# Recognition of an ASPIC/UnbV domain by a nanobody

A protein surface that mixes hydrophobic side chains, charged groups and exposed backbone poses several problems at once. A binder must cover the nonpolar parts closely enough to displace water, while giving any polar group it buries a new partner. Here such a surface is formed by strands, loops and a short helical stretch of the target, an ASPIC/UnbV domain-containing protein from Geodia barretti.

Target sequence: MGPVFVWMNGGGENHWVTLVLKGRMGVDGTGSNADAVGARVHLNAGGRTQVQEVRAGSSYLSMDSIALEFGIGTAVMVDEIEVRWPSGRIQVIEDVPADQVVAIEEPGS

Starting nanobody (VHH): QVQLQESGGGLVQAGGSLRLSCAASGSISNFDVMGWYRQAPGKQREFVAISIGGGIKYAGSVKGRFTISRDNAKNTVYLQMNSLEPEDTAVYYCNVPRGISSYWGQGTQVTVSA

Modelled complex:
Amino acid sequence: MGPVFVWMNGGGENHWVTLVLKGRMGVDGTGSNADAVGARVHLNAGGRTQVQEVRAGSSYLSMDSIALEFGIGTAVMVDEIEVRWPSGRIQVIEDVPADQVVAIEEPGS
Amino acid sequence: QVQLQESGGGLVQAGGSLRLSCAASGSISNFDVMGWYRQAPGKQREFVAISIGGGIKYAGSVKGRFTISRDNAKNTVYLQMNSLEPEDTAVYYCNVPRGISSYWGQGTQVTVSA
């Protein structure tokens, strides 16, 4: 039985964001590996910072190996997402609304 | 510069089935997330299902009844909706997330009568 959320915007409900990270190797053959394995994410919302890492999964194309799920309580916005890419690049994204899937692509150089 | 075109909505009686399609064109690849959200009148948009490569996630309310699938050669995602209930009545939107913005289709109406 996986987690089940009942979503009602406007109060009293838990909010979420799911991050899908895409390394530049899958785009132009540079930078971090395409699935961003090893990326470390610091997510700040609701006065809390949560940390997750993209880990190699047991399945090559598994959602669990390419997505990070964050519950953010009653916050309706993520204040900051810091991505520490396996390439060493650090990327900061601010003011992300809750209740969505966000695709984050490693910046090119 | 992604264009999304949905089809397959309609009126169906409870217990029935519908299959939605969303064809994507423009700057899209097999690595993009494609998925479905829905919005009932007077309610906020809610997540239904997503597909990326072989990865799949469903909202709890539709798990076991809806199936998402993807034809990468056609850049098309499908939503097979079985055992439909009146609570599934909504405009269903195709979605491709890009950063903090997303591309959305125009929506297709699904109405489930008792």

Residues are numbered sequentially along each chain, not by an antibody scheme. None of these binders has been made or assayed, and all structures and outcomes are computed.

In the starting model, the binder's CDR1 places V33 against target V20, while F31 makes a backbone hydrogen bond and D32 a salt bridge with target K22. In CDR2, I50 covers target M63 and V101, I52 meets target V20, M63 and I66, and K57 pairs with target E69. Framework F47 rests on target W16, and G99 in CDR3 bonds backbone to backbone with target A103.

Each variant is built from and compared with the template, the best design so far. Substitutions are always in the binder.

## 1. I52T

Threonine replaces isoleucine in CDR2, and the predicted effect is negative. I52 lies against target V20, M63 and I66, whereas the variant cannot be placed reliably. Threonine keeps the branching but is smaller and more polar, so it probably covers this nonpolar patch less well.

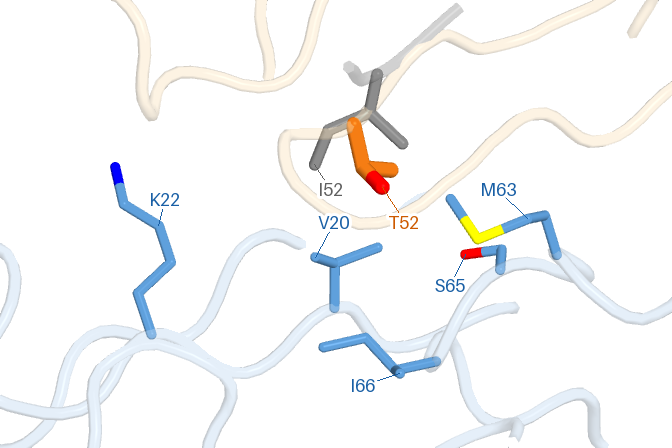
The I52T site, with the old side chain in gray, the new one in orange, and target V20, K22, M63, S65 and I66 in blue. These views use one predicted model apiece and draw its polar contacts as dashes; the text counts only contacts that most of the models share.

## 2. F31W

Enlarging this CDR1 ring to tryptophan leaves predicted binding about the same. The backbone hydrogen bond to target K22 gives way to a glancing contact, while binder Y37 gains packing on target Q100. These changes may offset each other, and the template keeps F31.

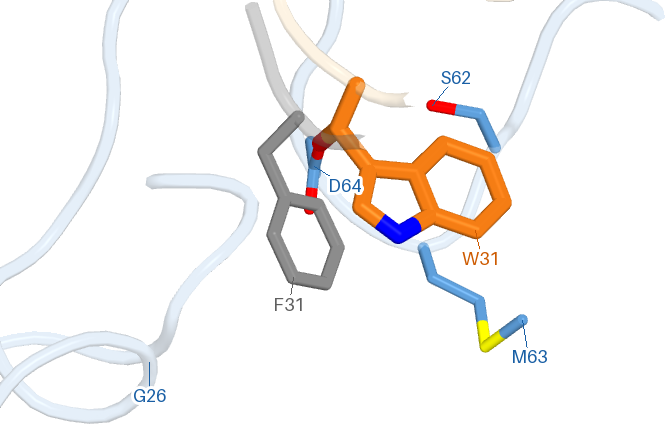
F31W, shown with target G26, S62, M63 and D64.

## 3. P97V

Valine in place of the CDR3 proline is disfavored by the calculation. P97 only grazes target V101 and A103, and the variant has no dependable modelled arrangement, so contacts explain little. Proline restricts backbone rotation and may help to shape the loop.

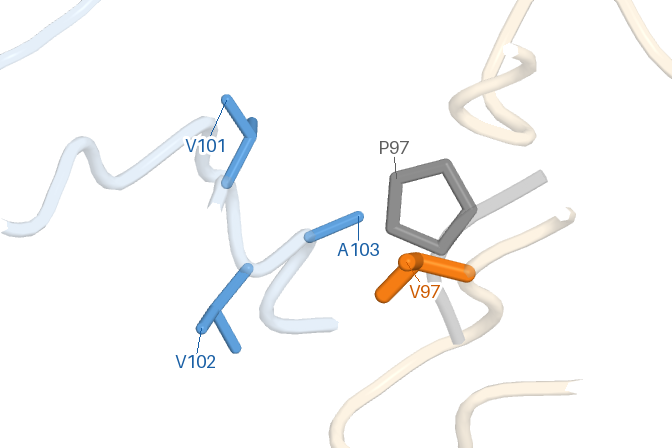
P97V beside target V101, V102 and A103.

## 4. D32G

Reducing this CDR1 aspartate to glycine is neutral in the calculation. The salt bridge to target K22 disappears and the binder shifts. Its F31 trades a hydrogen bond for packing on that lysine, and its I50 leaves target M63. The bridge seems dispensable here, perhaps because water competes well for exposed charges. D32 stays in the template.

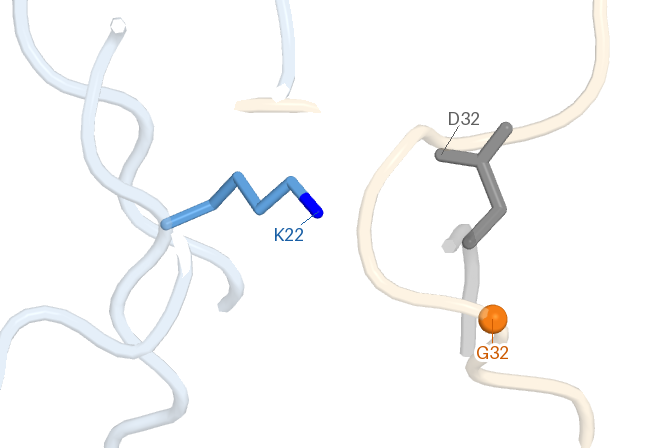
D32G and target K22.

## 5. P97S

With serine at position 97, the nanobody is a poorer predicted binder. Proline's light contacts with target V101 and A103 cannot be compared with serine's, because the new complex is too uncertain. A small polar residue fares like the nonpolar valine, which suggests that the proline ring itself matters.

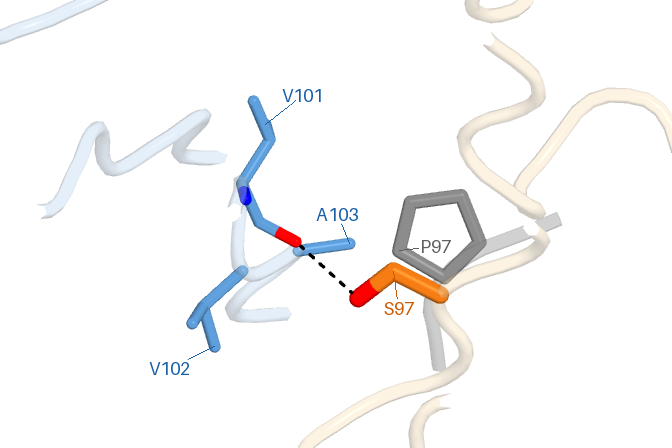
P97S with target V101, V102 and A103.

## 6. G54L

Leucine for glycine in CDR2 makes little predicted difference. A marginal contact with target L61 becomes both packing and a hydrogen bond between backbones. Binder Y37 and I100 also settle against target Q100 and I93, respectively. The contacts do not explain why these gains bring no advantage, and the substitution is not retained.

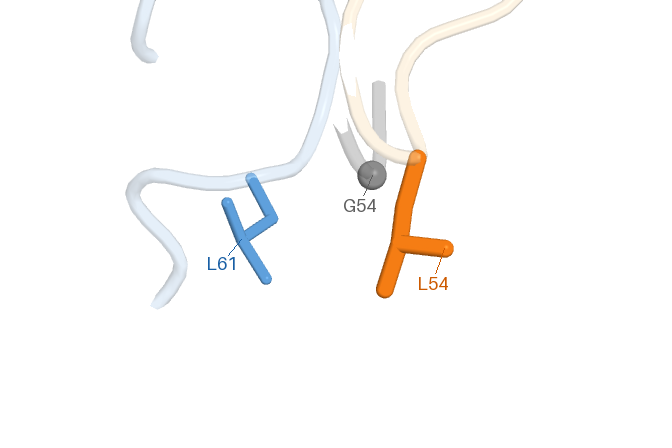
G54L next to target L61.

## 7. G55V and N99 for G99

Two glycines are replaced, G55V in CDR2 and G99N in CDR3, and the pair is favored by the calculation. N99 keeps the backbone bond to target A103, packs on target E105 and hydrogen-bonds to that glutamate's backbone. V55 has no persistent contact, where glycine brushed target L61, S62 and M63.

The binder also moves. Its I100 gains packing on target I93 and a backbone bond to target A103, its Y37 reaches target Q100, and its I50 leaves target M63. Fuller pairing of CDR3 with the target strand is a plausible cause, although neither substitution can be credited alone. Both enter the template.

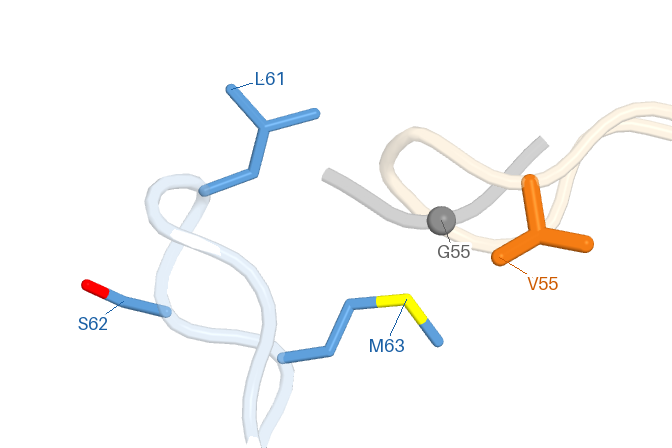
G55V with target L61, S62 and M63.

## 8. I52F

The calculation disfavors phenylalanine at position 52. In this template isoleucine rests on target M63; the ring instead meets target V20 and A67, and binder P97 loses its packing on target V101. Taken with I52T, this suggests that the site selects for shape as well as hydrophobicity.

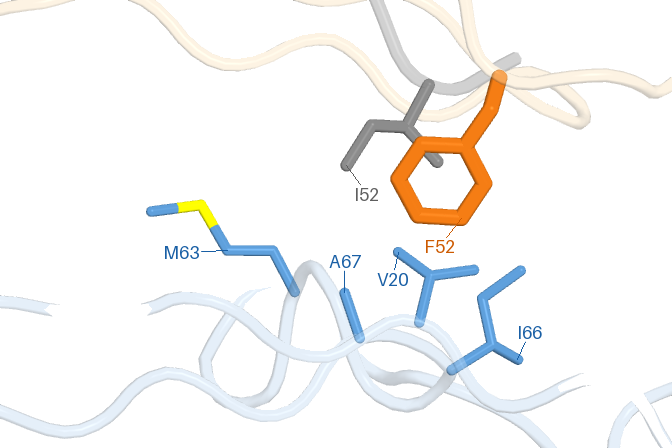
I52F among target V20, M63, I66 and A67.

## 9. G54E

Glutamate at position 54 gives a better predicted binder and is carried forward. It packs on target L61, which glycine hardly reaches. Leucine also packs there without benefit, though in an earlier template, so packing alone is an incomplete explanation. Glutamate may suit a partly exposed position, offering methylene groups to the target while its carboxylate stays hydrated.

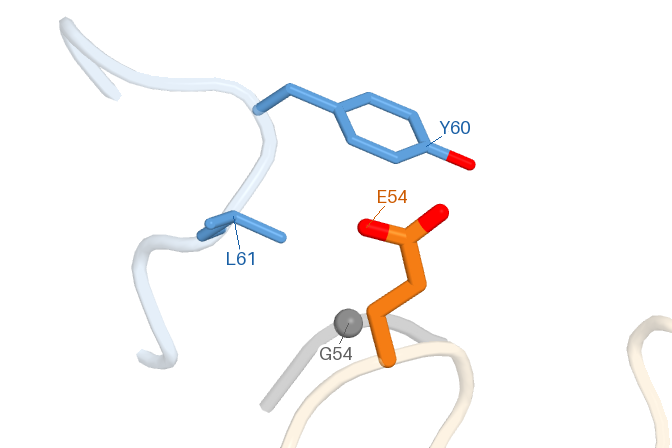
G54E alongside target Y60 and L61.

## 10. N99D

Exchanging asparagine for aspartate has no clear predicted effect. The backbone bond to target A103 survives, as do the hydrogen bond and packing with target E105, although two negative charges now lie close together. The similar shape apparently preserves enough to make this tolerable. The template retains N99.

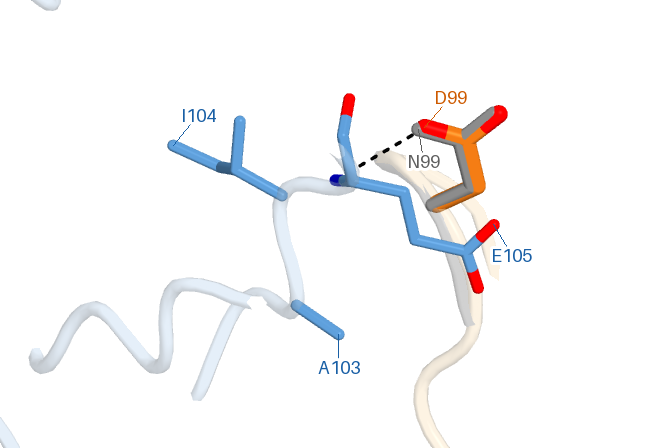
N99D with target A103, I104 and E105.

## 11. K57L

Leucine replaces the CDR2 lysine, and the calculation shows no preference. Packing on target W16 and the salt bridge to target E69 are exchanged for contacts with target V6, M8 and T18. As the binder repositions, its E54 and I56 form backbone bonds with target V4, and I56 meets target P3. These contacts may compensate for those lost, but the template is unchanged.

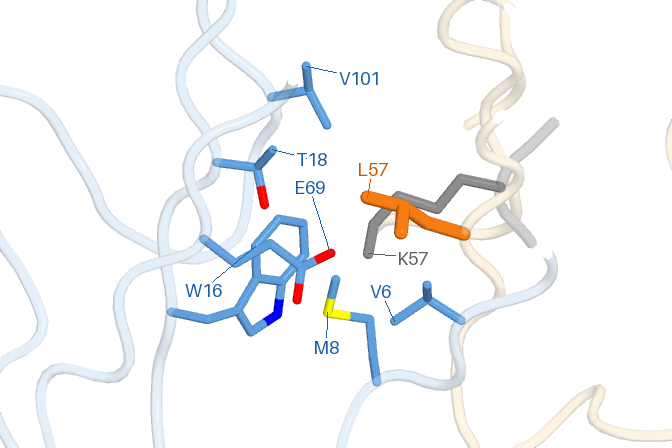
K57L with target V6, M8, W16, T18, E69 and V101.

## 12. I52W and E54H

Tryptophan and histidine are introduced together in CDR2, with a negative predicted effect. In a shifted complex, W52 keeps target V20 and I66 but exchanges target M63 and V101 for S65 and A67. H54 merely skims target D64, whereas glutamate packs on target L61. An oversized residue at 52 would agree with I52F, but the loss of E54 may also contribute.

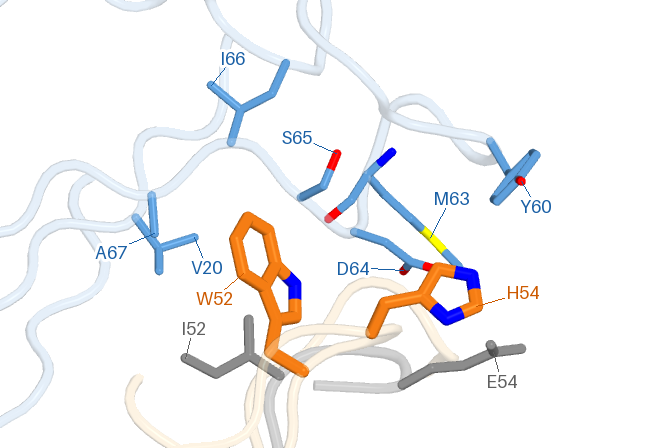
I52W and E54H with target V20, Y60, M63, D64, S65, I66 and A67.

## 13. V55L and P97E

Combining leucine at 55 with glutamate at 97 yields a much poorer predicted binder. In the current template V55 covers target M63 and I66; leucine retains only the methionine. Proline's packing on target V101 gives way to faint contacts with target Q100, V101 and A103.

The binder shifts and loses its salt bridges to target K22 and E69, although its F31 and V33 gain packing on target K22 and V101, respectively. Earlier variants make proline loss the likelier cause, without excluding a cost from leucine.

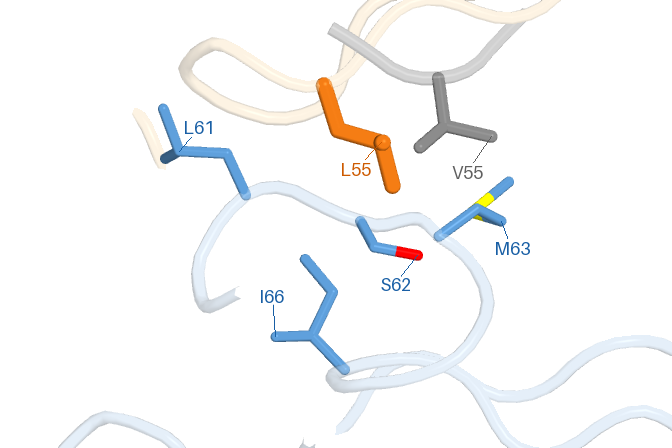
V55L near target L61, S62, M63 and I66.

## 14. P97W

Tryptophan at position 97 is strongly disfavored by the calculation. The compact proline sits against target V101, and no credible placement emerges for the variant. The indole may add crowding to the loss of backbone restraint inferred for valine and serine.

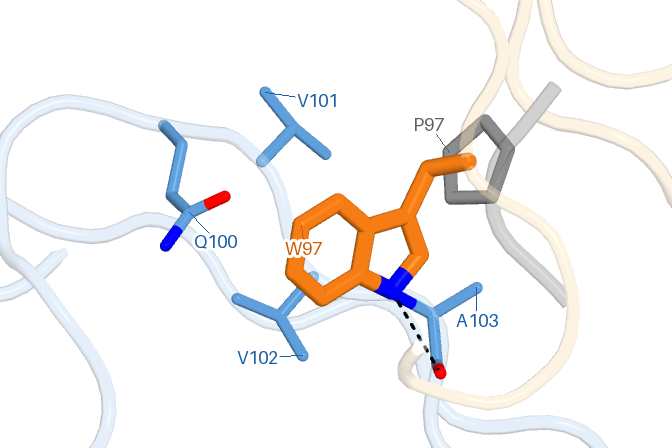
P97W with target Q100, V101, V102 and A103.

## 15. V55F and I100W

Aromatic residues replace aliphatic ones in both CDR2 and CDR3, and the predicted effect is negative. F55 contacts target T18, A67 and E69 instead of M63 and I66. W100 keeps target I93 and I104 and adds target V102, but loses the backbone bond to target A103.

Binder V33 and P97 gain packing on target V101 and A103, respectively, while binder Y37 leaves target Q100. The added packing may not repay the lost hydrogen bond and nonpolar cover, though the two substitutions cannot be separated.

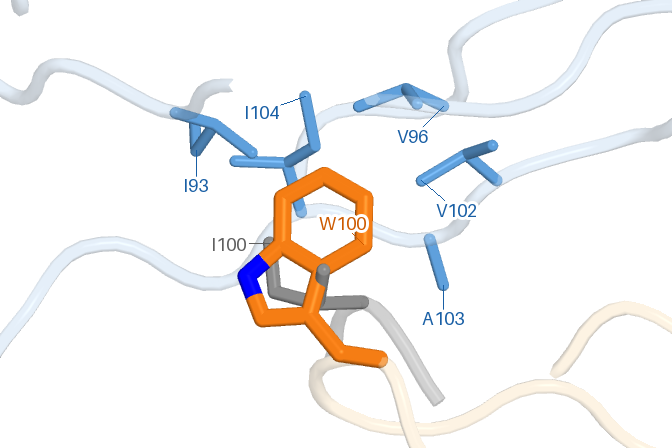
I100W with target I93, V96, V102, A103 and I104.

## 16. V55T and P97Y

Threonine at 55 together with tyrosine at 97 has a large negative predicted effect. The original residues cover target M63, I66 and V101, but the variant's model is too uncertain to assign contacts. The result matches other replacements of P97, and a hydroxyl beside nonpolar surface at 55 could add to the cost.

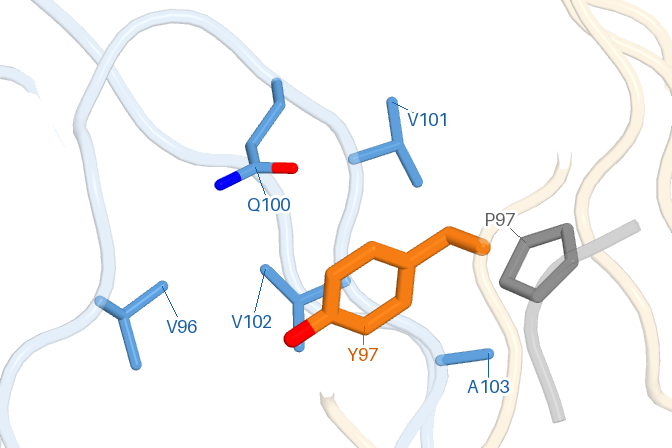
P97Y with target V96, Q100, V101, V102 and A103.

## 17. F31R and I100Y

The variant with arginine in CDR1 and tyrosine in CDR3 is a far poorer predicted binder. Where F31 scarcely meets target K22, R31 makes a backbone hydrogen bond to it, packs on and hydrogen-bonds to target A34, and forms a salt bridge with target D35. Y100 preserves isoleucine's contacts and adds packing and a hydrogen bond with target Q91.

The binder shifts, gaining CDR2 contacts with target S62 and M63. However, its K57 leaves target W16, and its N99 loses both interactions with target E105. Those losses, or the cost of dehydrating polar groups, may matter, but the contacts do not readily explain so large a decline.

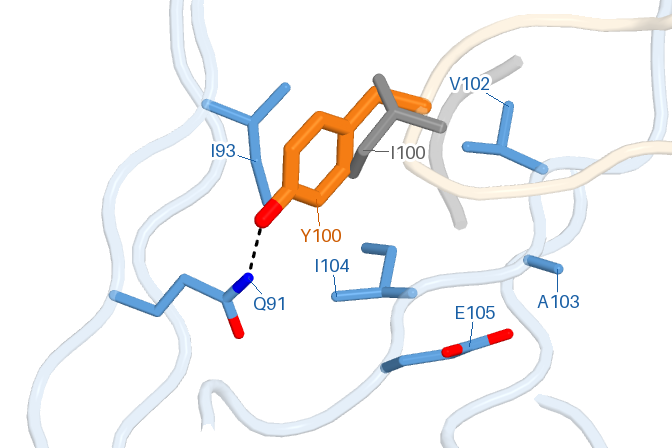
I100Y with target Q91, I93, V102, A103, I104 and E105.

## 18. K57R and N99Q

Lysine becomes arginine and asparagine becomes glutamine, a pairing that the calculation heavily disfavors. In the template, K57 engages target W16 and E69, and N99 engages target A103 and E105; the variant gives no trustworthy complex. Both substitutions preserve chemical character while lengthening the side chain, so geometry may be responsible at either site or both.

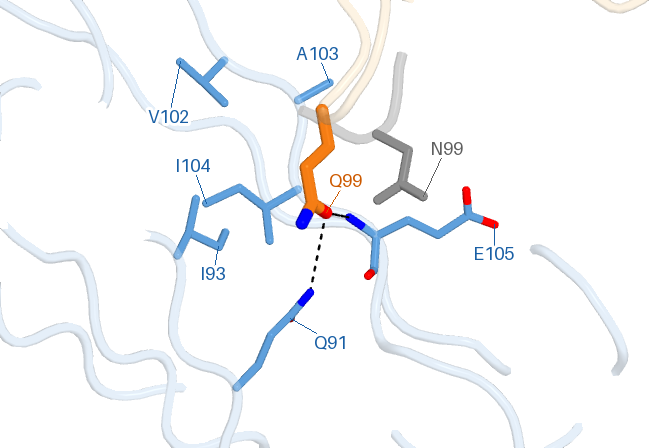
N99Q with target Q91, I93, V102, A103, I104 and E105.

## 19. I56P

Proline replaces isoleucine in CDR2, and the predicted effect is positive. I56 has no lasting contact with the target, and P56 only brushes target M63, so direct packing hardly accounts for the gain. Proline may instead steady the loop between binder V55 and K57. It joins the template.

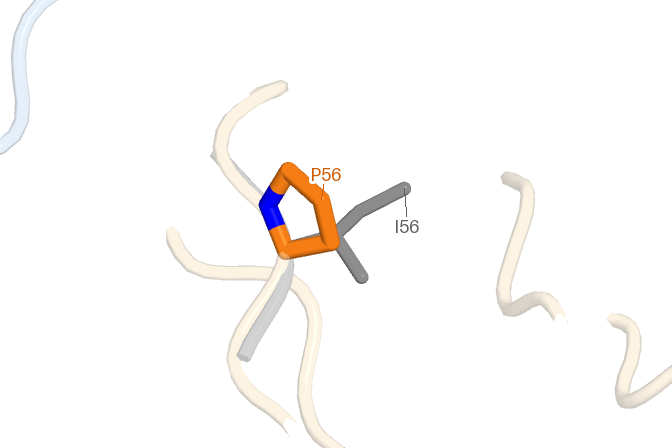
The I56P site, with no target residue near enough to be drawn.

## The resulting design

The best design carries G54E, G55V, I56P and G99N. It is a far better predicted binder than the starting nanobody, and its interface is modelled with confidence.

Final sequence: QVQLQESGGGLVQAGGSLRLSCAASGSISNFDVMGWYRQAPGKQREFVAISIGEVPKYAGSVKGRFTISRDNAKNTVYLQMNSLEPEDTAVYYCNVPRNISSYWGQGTQVTVSA

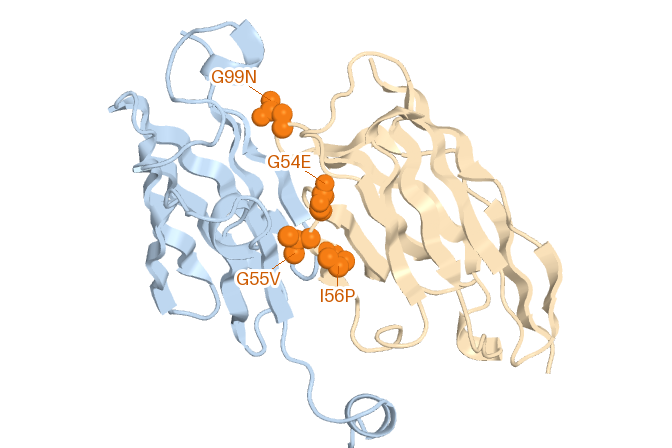
The whole final complex, with the target in pale blue, the binder in pale orange and the side chains that differ from the start as orange spheres.

## What this target wants from a binder

The predictions favor medium-sized aliphatic side chains over the nonpolar patch. Binder I52 covers target V20, M63, I66 and V101, and binder V55 covers target L61, M63 and I66, with support from binder V33 and I50. In the same loop as I52, glutamate at 54 and proline at 56 each improve predicted binding, although neither is a main contact in the final model.

In CDR3, the favored arrangement pairs the backbones of N99 and I100 with target A103. A short polar residue at 99, asparagine or aspartate, meets target E105, while isoleucine at 100 covers target I93 and I104. Proline is preferred at 97 over every alternative tried.

Framework aromatics complete the surface, with Y37 on target Q100 and the backbone of target V101, and F47 on target W16. Binder D32 and K57 form salt bridges with target K22 and E69, though each can be lost with little predicted change when the binder rearranges.

The calculations argue against replacing P97 or putting threonine or an aromatic ring at 52. Aromatics at 55 or 100, arginine at 31, and longer residues at 57 and 99 are also suspect, but appear only in disfavored pairs. Overall, the predictions appear to reward side-chain fit and loop shape more consistently than added contacts.